User: The target is the C-terminal region of a Chitinophaga TonB protein: MWIMESRNLAYPLTMKSLLTACLLLLGIQMGAFCQSGCATYYNFTEVPPKYPGEEMGIMKHAQDKILPLVSAFYKNVDLDPGNWITSLWATLYINKRGTVVDVDIPDDRVRGSLRQHLCDEFLKMKGWKPARQDSQPVCATYPYTIRCIRWQD

The starting minibinder has 63 residues: MSADDRVIYIFMKQVPPDASRRELRRIIRRGVRRLERDGFEVVSVRVLRPDPNRQYLAFIARR

Here is the predicted structure of the unmutated complex.
Amino acid sequence: MWIMESRNLAYPLTMKSLLTACLLLLGIQMGAFCQSGCATYYNFTEVPPKYPGEEMGIMKHAQDKILPLVSAFYKNVDLDPGNWITSLWATLYINKRGTVVDVDIPDDRVRGSLRQHLCDEFLKMKGWKPARQDSQPVCATYPYTIRCIRWQD
Amino acid sequence: MSADDRVIYIFMKQVPPDASRRELRRIIRRGVRRLERDGFEVVSVRVLRPDPNRQYLAFIARR
């Protein structure tokens, strides 16, 4: 009985189940293309994604949009070494049109409203030139890294 | 391509919360010179006041 149930669960499928699975897969695939347009993202490209003003533009964005959010986080914690976030590591997912469509911040200390507000600021970035590979625009990642260093006298 | 060239550095220095503008300018000038001596280019400096009793200078820099 167990072996027959395992075979039935894995093999075979009814015609209705096969049609339903195919339609769901097609629908999921079509929805993903409509929303993101990217099956894969390059981590390295011949031409990386470029923000308006390039490095200086990124530094200005960090100064104006990201630092205030990180600073507000520190308002509620002591700036002793144990409570200090020493770096912010964000991966931006940038599609073929230069739109930031997703953001990954792997640090578990970045949570709740802080995480939401940081992600919102990254998603709001405008004017990216997409990455290029073999002279074609491609979907690619951009490593947005800030090192925060406590000044010691 | 260098990954280090794309890292944004923010040096946070605690300063007296009652420092005058003249005192802040002096601290900023010394801080910028020290960071430049250490191989950083300081792009801007921001004053941060998380609460009335704490004040920081944030030196935004690149290597």
């Amino acid at each position: 009985m167990w072996i027959m149930e395992s075979r039935n669960l894995a093999y075979p499928l009814t015609m209705k189940s096969l049609l339903t699975a195919c339609l769901l897969l097609l629908g999921i695939q079509m929805g993903a293309f409509c929303q993101s347009g990217c099956a894969t993202y390059y981590n390295f490209t011949e031409v990386p994604p470029k923000y308006p003003g390039e490095e200086m533009g990124i530094m200005k964005h960090a100064q104006d949009k990201i630092l205030p959010l990180v600073s507000a986080f520190y308002k509620n914690v002591d700036l002793d070494p144990g409570n200090w976030i020493t770096s912010l590591w964000a991966t931006l997912y940038i599609n073929k049109r230069g739109t930031v469509v997703d953001v990954d911040i792997p640090d578990d200390r970045v949570r709740g409203s802080l995480r939401q507000h940081l992600c919102d600021e990254f998603l709001k970035m405008k004017g990216w030139k997409p990455a290029r590979q073999d002279s074609q625009p491609v979907c690619a990642t951009y490593p947005y890294t800030i090192r925060c260093i406590r000044w010691q006298d | 391509m260098s990954a280090d060239d794309r890292v944004i550095y923010i040096f946070m220095k605690q300063v007296p919360p009652d420092a005058s503008r003249r005192e802040l300018r002096r601290i900023i000038r010394r801080g910028v010179r020290r960071l430049e001596r250490d191989g950083f280019e300081v792009v801007s400096v921001r004053v941060l006041r998380p609460d009335p009793n704490r004040q920081y200078l944030a030196f935004i820099a690149r290597r």

Where do they meet?

Reply: The binder's first strand pairs with the target's backbone from Thr145 to Trp151, while its other strands face a helical stretch including target Met59, Gln63 and Leu67. All structures and outcomes here are computed predictions, not laboratory measurements.

User: Each mutant is compared with the parent, the best binder so far. What about alanine in place of Arg6 and methionine in place of Arg46?

Reply: Loop residue Arg6 touches target Pro143; Arg46, on strand two, meets target Gln63 and Leu67 and forms a salt bridge with Asp64. The mutant ranks lower. Ala6 has no steady partner, and Met46 keeps the packing but loses the polar bonds. Either loss could matter.

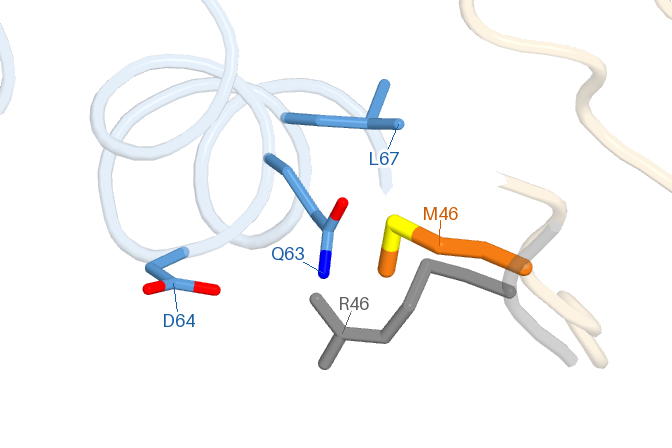
Methionine in place of Arg46 near target Gln63, Asp64 and Leu67, with the old side chain gray, the new orange and the target blue. Dashes in these pictures mark polar contacts in a single prediction; the text goes by what most predictions agree on, which may be fewer bonds.

User: And valine in place of Ile10, with leucine in place of Pro50?

Reply: Ile10, on strand one, rests against target Leu67 and Ile146; Pro50, on strand two, meets target Lys75. This pair is predicted to be advantageous and becomes the parent. Val10 loses Ile146 but keeps its backbone hydrogen bonds. Leu50 adds target Tyr74, a nonpolar contact that may explain the gain.

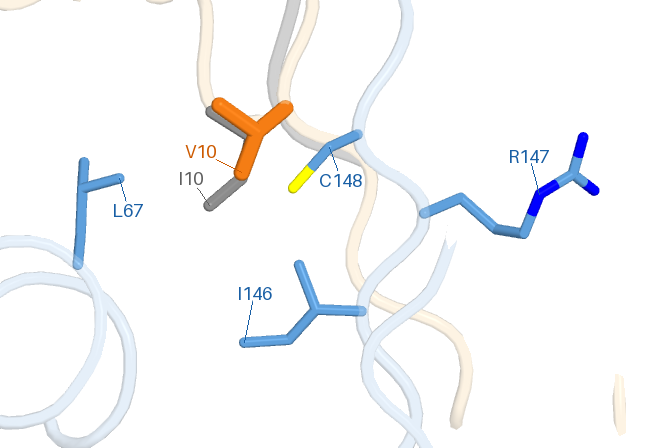
Valine in place of Ile10, beside target Leu67, Ile146 and Arg147.

User: What happens with valine in place of both Met12 and Ala61?

Reply: Met12, on strand one, reaches target Tyr74 and Trp84, while Ala61, on strand three, grazes target Met59. The modelled interaction gets weaker. Val61 adds nothing and Val12 loses Tyr74, suggesting that a short, branched side chain underfills the space at position 12.

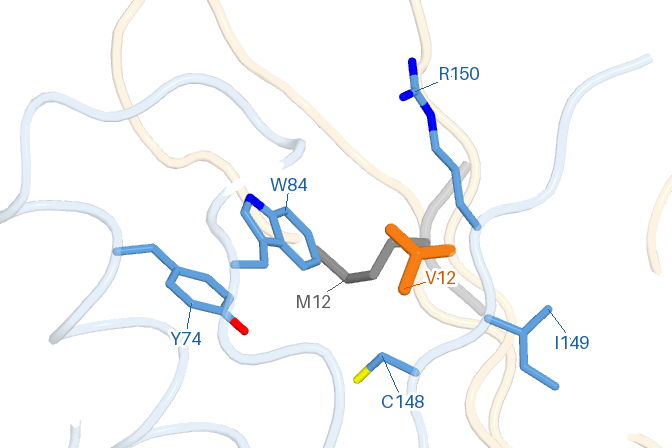
Valine in place of Met12, near target Tyr74, Trp84 and Cys148.

User: How about lysine in place of Arg46 and isoleucine in place of Leu48?

Reply: Arg46 contacts target Gln63 and Asp64, and its strand neighbor Leu48 touches target Ser71. The mutations are predicted to be tolerated, without improvement, so the parent stays. Lys46 loses the Asp64 salt bridge, while Ile48 adds target Leu67. The bridge may be dispensable, or the effects may cancel.

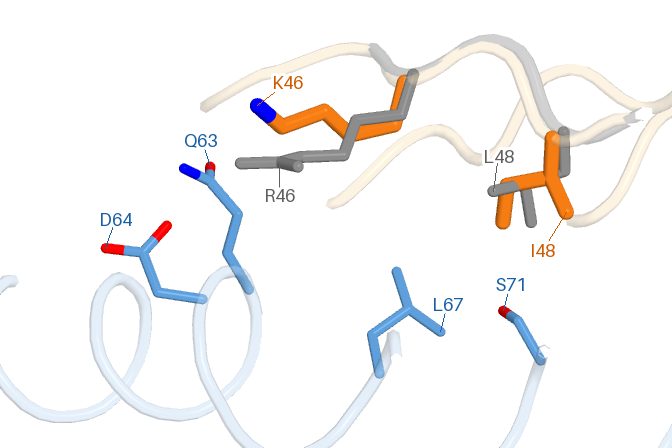
Lysine in place of Arg46 and isoleucine in place of Leu48, with target Gln63, Asp64, Leu67 and Ser71.

User: And tyrosine in place of Arg54, with glutamine in place of Tyr56?

Reply: On strand three, Arg54 brushes target Tyr74, Lys75 and Val77, and Tyr56 lies against target Leu79. The change is computed to be unfavorable. Tyr54 meets Lys75 and Gln56 hydrogen-bonds to target Ser71, but the Leu79 contact disappears and binder Met12 leaves target Trp84. New polar bonds may not repay that lost packing.

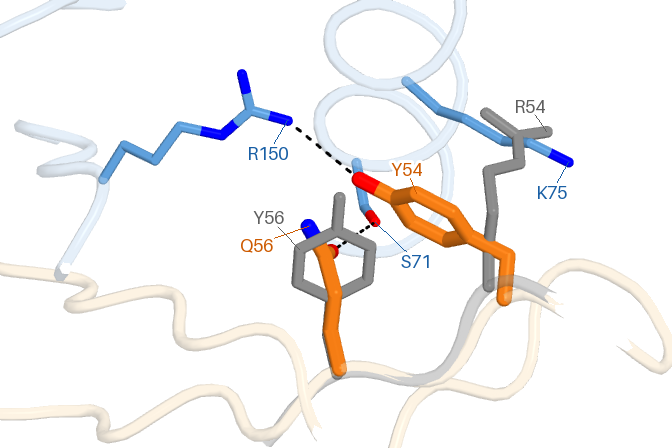
Tyrosine in place of Arg54 and glutamine in place of Tyr56 near target Ser71 and Lys75, with the old binder overlaid on the new pose.

User: What of valine in place of Ile8 and lysine in place of Ala58?

Reply: Ile8, on the pairing strand, sits against target Met59 and Ile146; Ala58, on strand three, hardly reaches target Leu67. This mutant ranks lower. Val8 keeps its partners and adds target Ala62, and Lys58 hydrogen-bonds to target Ser71, so the contacts do not explain it. A long, charged side chain near Leu67 may be costly.

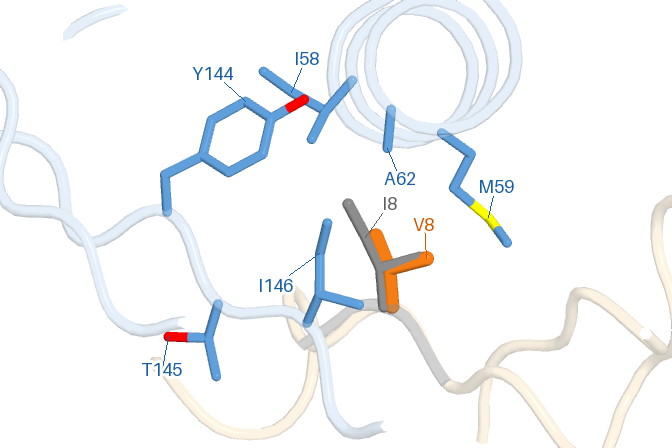
Valine in place of Ile8, among target Met59, Ala62 and Ile146.

User: What about phenylalanine in place of Met12 and lysine in place of Arg62?

Reply: Met12 touches target Tyr74 and Trp84; Arg62, on strand three, meets target Met59 and pairs with Glu55's charge. The mutations are expected to enhance affinity, and both carry forward. Phe12 adds target Leu67 and Cys148, while Lys62 preserves the salt bridge. The ring plausibly fills the hydrophobic pocket better, though its effect is not isolated.

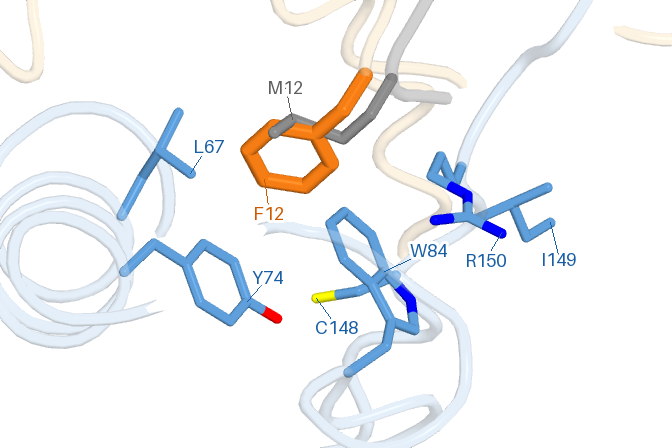
Phenylalanine in place of Met12, among target Leu67, Tyr74, Trp84 and Cys148.

User: And methionine in place of Tyr9, with valine in place of Leu48?

Reply: Tyr9, on strand one, covers target Arg147 and Ile149; Leu48 meets target Ser71. The pair is predicted to be damaging. Met9 keeps both partners, but Val48 scarcely reaches Ser71, and binder Ile8 and Phe12 lose target Ile58 and Leu67, respectively. Looser packing may be responsible.

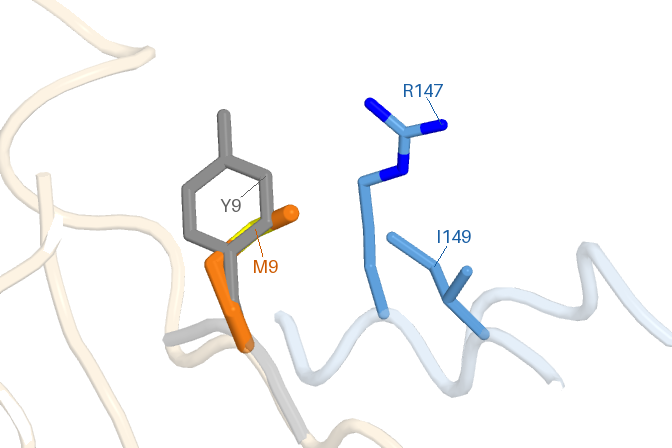
Methionine in place of Tyr9, beside target Arg147 and Ile149.

User: How do methionine in place of Arg6 and phenylalanine in place of Ile60 fare?

Reply: In this parent, Arg6 touches target Tyr142 and Pro143, and Ile60, on strand three, touches target Gln63 and Leu67. The modelled interaction gets stronger, giving a new parent. Met6 switches to target Glu55, Ile58 and Met59, and Phe60 adds target Ala62. Both may help by covering the helix with nonpolar surface.

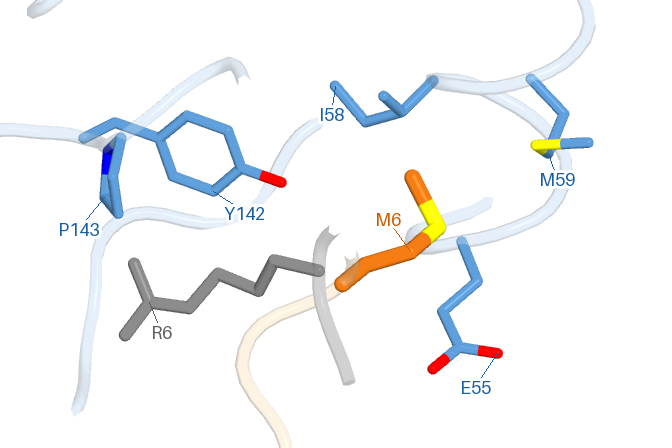
Methionine in place of Arg6, with target Glu55, Ile58, Met59, Tyr142 and Pro143.

User: What about isoleucine in place of Lys13 and leucine in place of Ser44?

Reply: Lys13, on strand one, lies against target Trp151 and forms a salt bridge with Asp153; Ser44, on strand two, hydrogen-bonds to target Gln63. The mutant ranks far lower. Leu44 touches target Met59 and Gln63, but Ile13 only grazes Trp151. Both polar links vanish, as does binder Arg46's salt bridge, probably more than the added packing can offset.

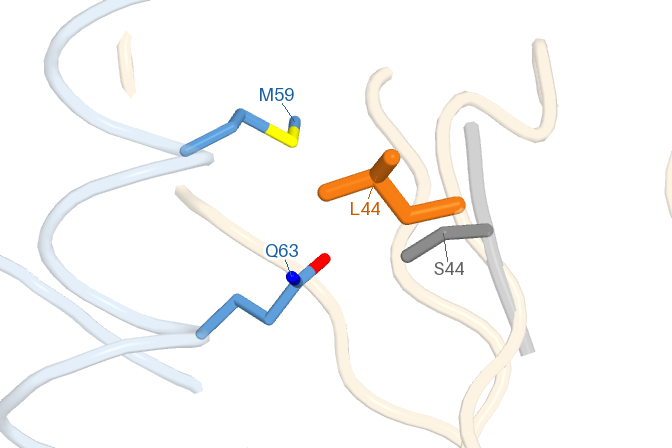
Leucine in place of Ser44, beside target Met59 and Gln63.

User: And isoleucine in place of Val10, with arginine in place of Lys62?

Reply: Val10 pairs with the backbone of target Arg147 and Ile149, and Lys62 with target Glu55's charge. The ranking is about level, so the parent stands. Ile10 regains target Ile146 and Arg62 keeps the salt bridge. This suggests that the earlier gains owe more to Leu50 and Phe12 than to their companion mutations.

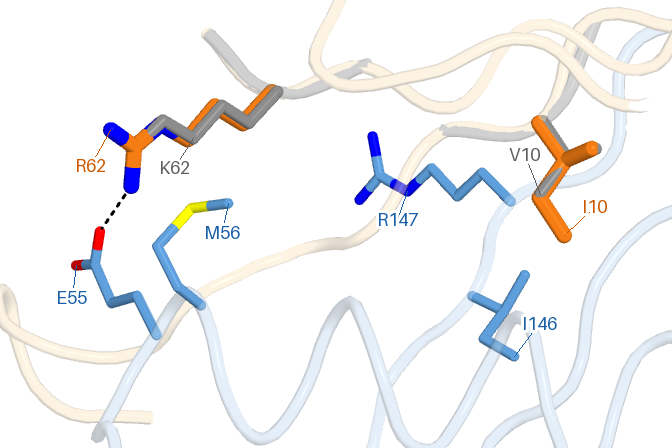
Isoleucine in place of Val10 and arginine in place of Lys62, with target Glu55, Ile146 and Arg147.

User: What happens with glutamate in place of Arg49 and tyrosine in place of Phe60?

Reply: Arg49, on strand two, skims target Lys75; Phe60 covers target Ala62, Gln63 and Leu67. These mutations are expected to reduce affinity. Glu49 remains peripheral, while Tyr60 loses Ala62 and binder Arg46 and Leu48 lose Leu67. The added hydroxyl may disturb a snug patch, although the charge reversal could contribute.

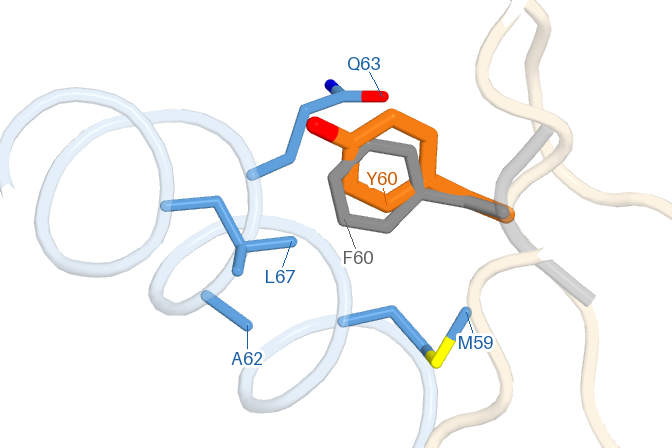
Tyrosine in place of Phe60, against target Ala62, Gln63 and Leu67.

User: How about leucine in place of Phe11 and isoleucine in place of Leu48?

Reply: Phe11, on strand one, rests on target Ile149; Leu48 now spans target Leu67 and Ser71. The result is computed to be unfavorable. Leu11 retains Ile149, and Ile48 loses Ser71. Since Ile48 is tolerated in an earlier mutant, suspicion leans toward the missing ring.

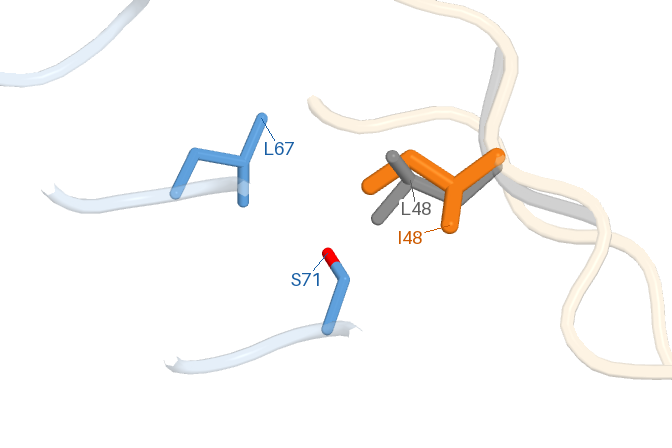
Isoleucine in place of Leu48, near target Leu67 and Ser71.

User: And methionine in place of Phe12, with arginine in place of Ala58?

Reply: Phe12 nestles against target Leu67, Trp84 and Cys148, while Ala58 just brushes Leu67. The modelled interaction gets much weaker. Of those partners, Met12 keeps only Trp84. Arg58 reaches target Leu67 and Ser71, but binder Arg46 loses its polar bonds. A less filled pocket and crowding at position 58 may compound each other.

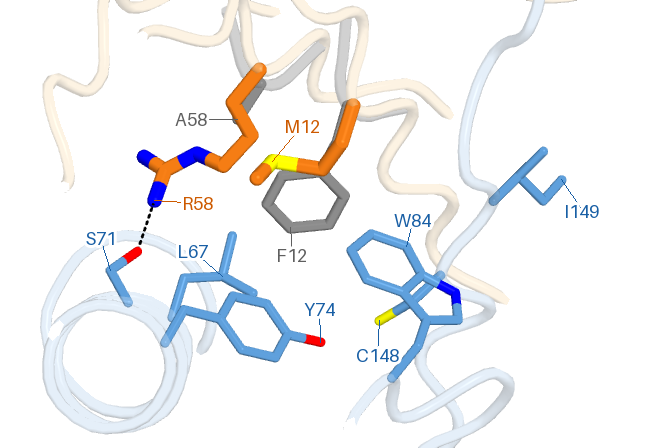
Methionine in place of Phe12 and arginine in place of Ala58, with target Leu67, Ser71, Trp84 and Cys148.

User: What of isoleucine in place of Met1 and proline in place of Leu35?

Reply: The terminal Met1 grazes target Phe44, and Leu35, in the binder's helix, touches target Trp151. This pair is predicted to be severely damaging. Ile1 meets target Pro48 and Pro35 still touches Trp151, but binder Phe12 and Arg46 lose target Leu67. Proline lacks the backbone hydrogen that helices use for bonding, so it may distort the fold.

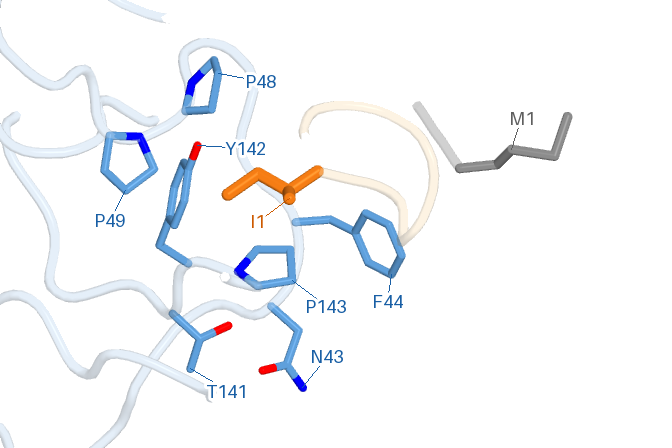
Isoleucine in place of Met1 near target Phe44 and Pro48, with the old binder overlaid on the new pose.

User: What about methionine in place of both Leu35 and Arg54?

Reply: Leu35 meets target Trp151, and Arg54 now hydrogen-bonds to the backbone of target Tyr74, Lys75 and Val77. The mutant ranks lower. Met35 keeps Trp151, but Met54 merely skims target Leu79. Its side chain cannot donate those hydrogen bonds, which is the likelier cost.

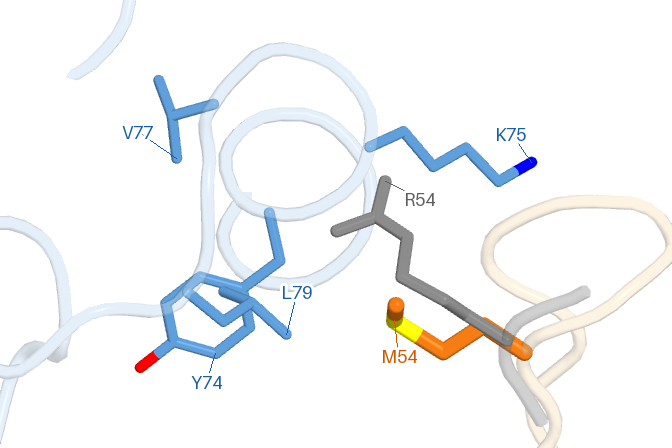
Methionine in place of Arg54, near target Tyr74, Lys75, Val77 and Leu79.

User: And isoleucine in place of Arg34, with methionine in place of Leu35?

Reply: Both helix residues touch target Trp151, and Arg34 also forms a salt bridge with target Asp153. Predicted affinity is essentially unchanged, and the parent stays. Both replacements retain Trp151, so this bridge seems expendable. Tolerance of Met35 also points toward Met54 as the previous mutant's problem.

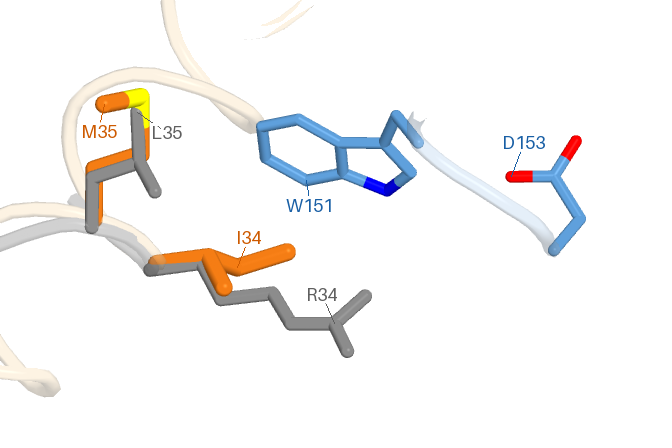
Isoleucine in place of Arg34 and methionine in place of Leu35, beside target Trp151 and Asp153.

User: Which design is best overall, and what does this target want?

Reply: The best carries Met6, Val10, Phe12, Leu50, Phe60 and Lys62, and ranks far higher than the start, with a confidently predicted interface: MSADDMVIYVFFKQVPPDASRRELRRIIRRGVRRLERDGFEVVSVRVLRLDPNRQYLAFFAKR

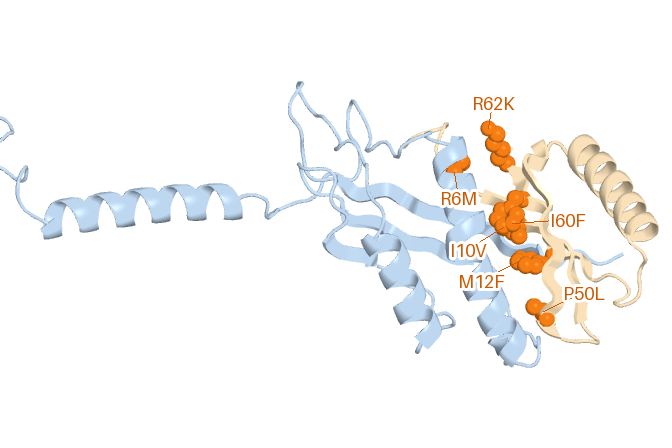
The final complex, with the target pale blue, the binder pale orange and side chains that differ from the start as orange spheres.

Because the mutations come in pairs, individual preferences are inferences. The predictions favor backbone pairing through binder positions 8, 10 and 12, surrounded by nonpolar packing: phenylalanine at 12 against target Leu67, Trp84 and Cys148, methionine at 6 and phenylalanine at 60 on the target helix, and leucine at 50 near target Tyr74. Valine or isoleucine serves at 10, and lysine or arginine at 62.

They also favor keeping the binder's rings at 9, 11 and 56 and the polar links of Lys13, Ser44 and Arg54. They argue against smaller side chains at 12, long charged ones at 58, tyrosine at 60 and proline in the helix at 35.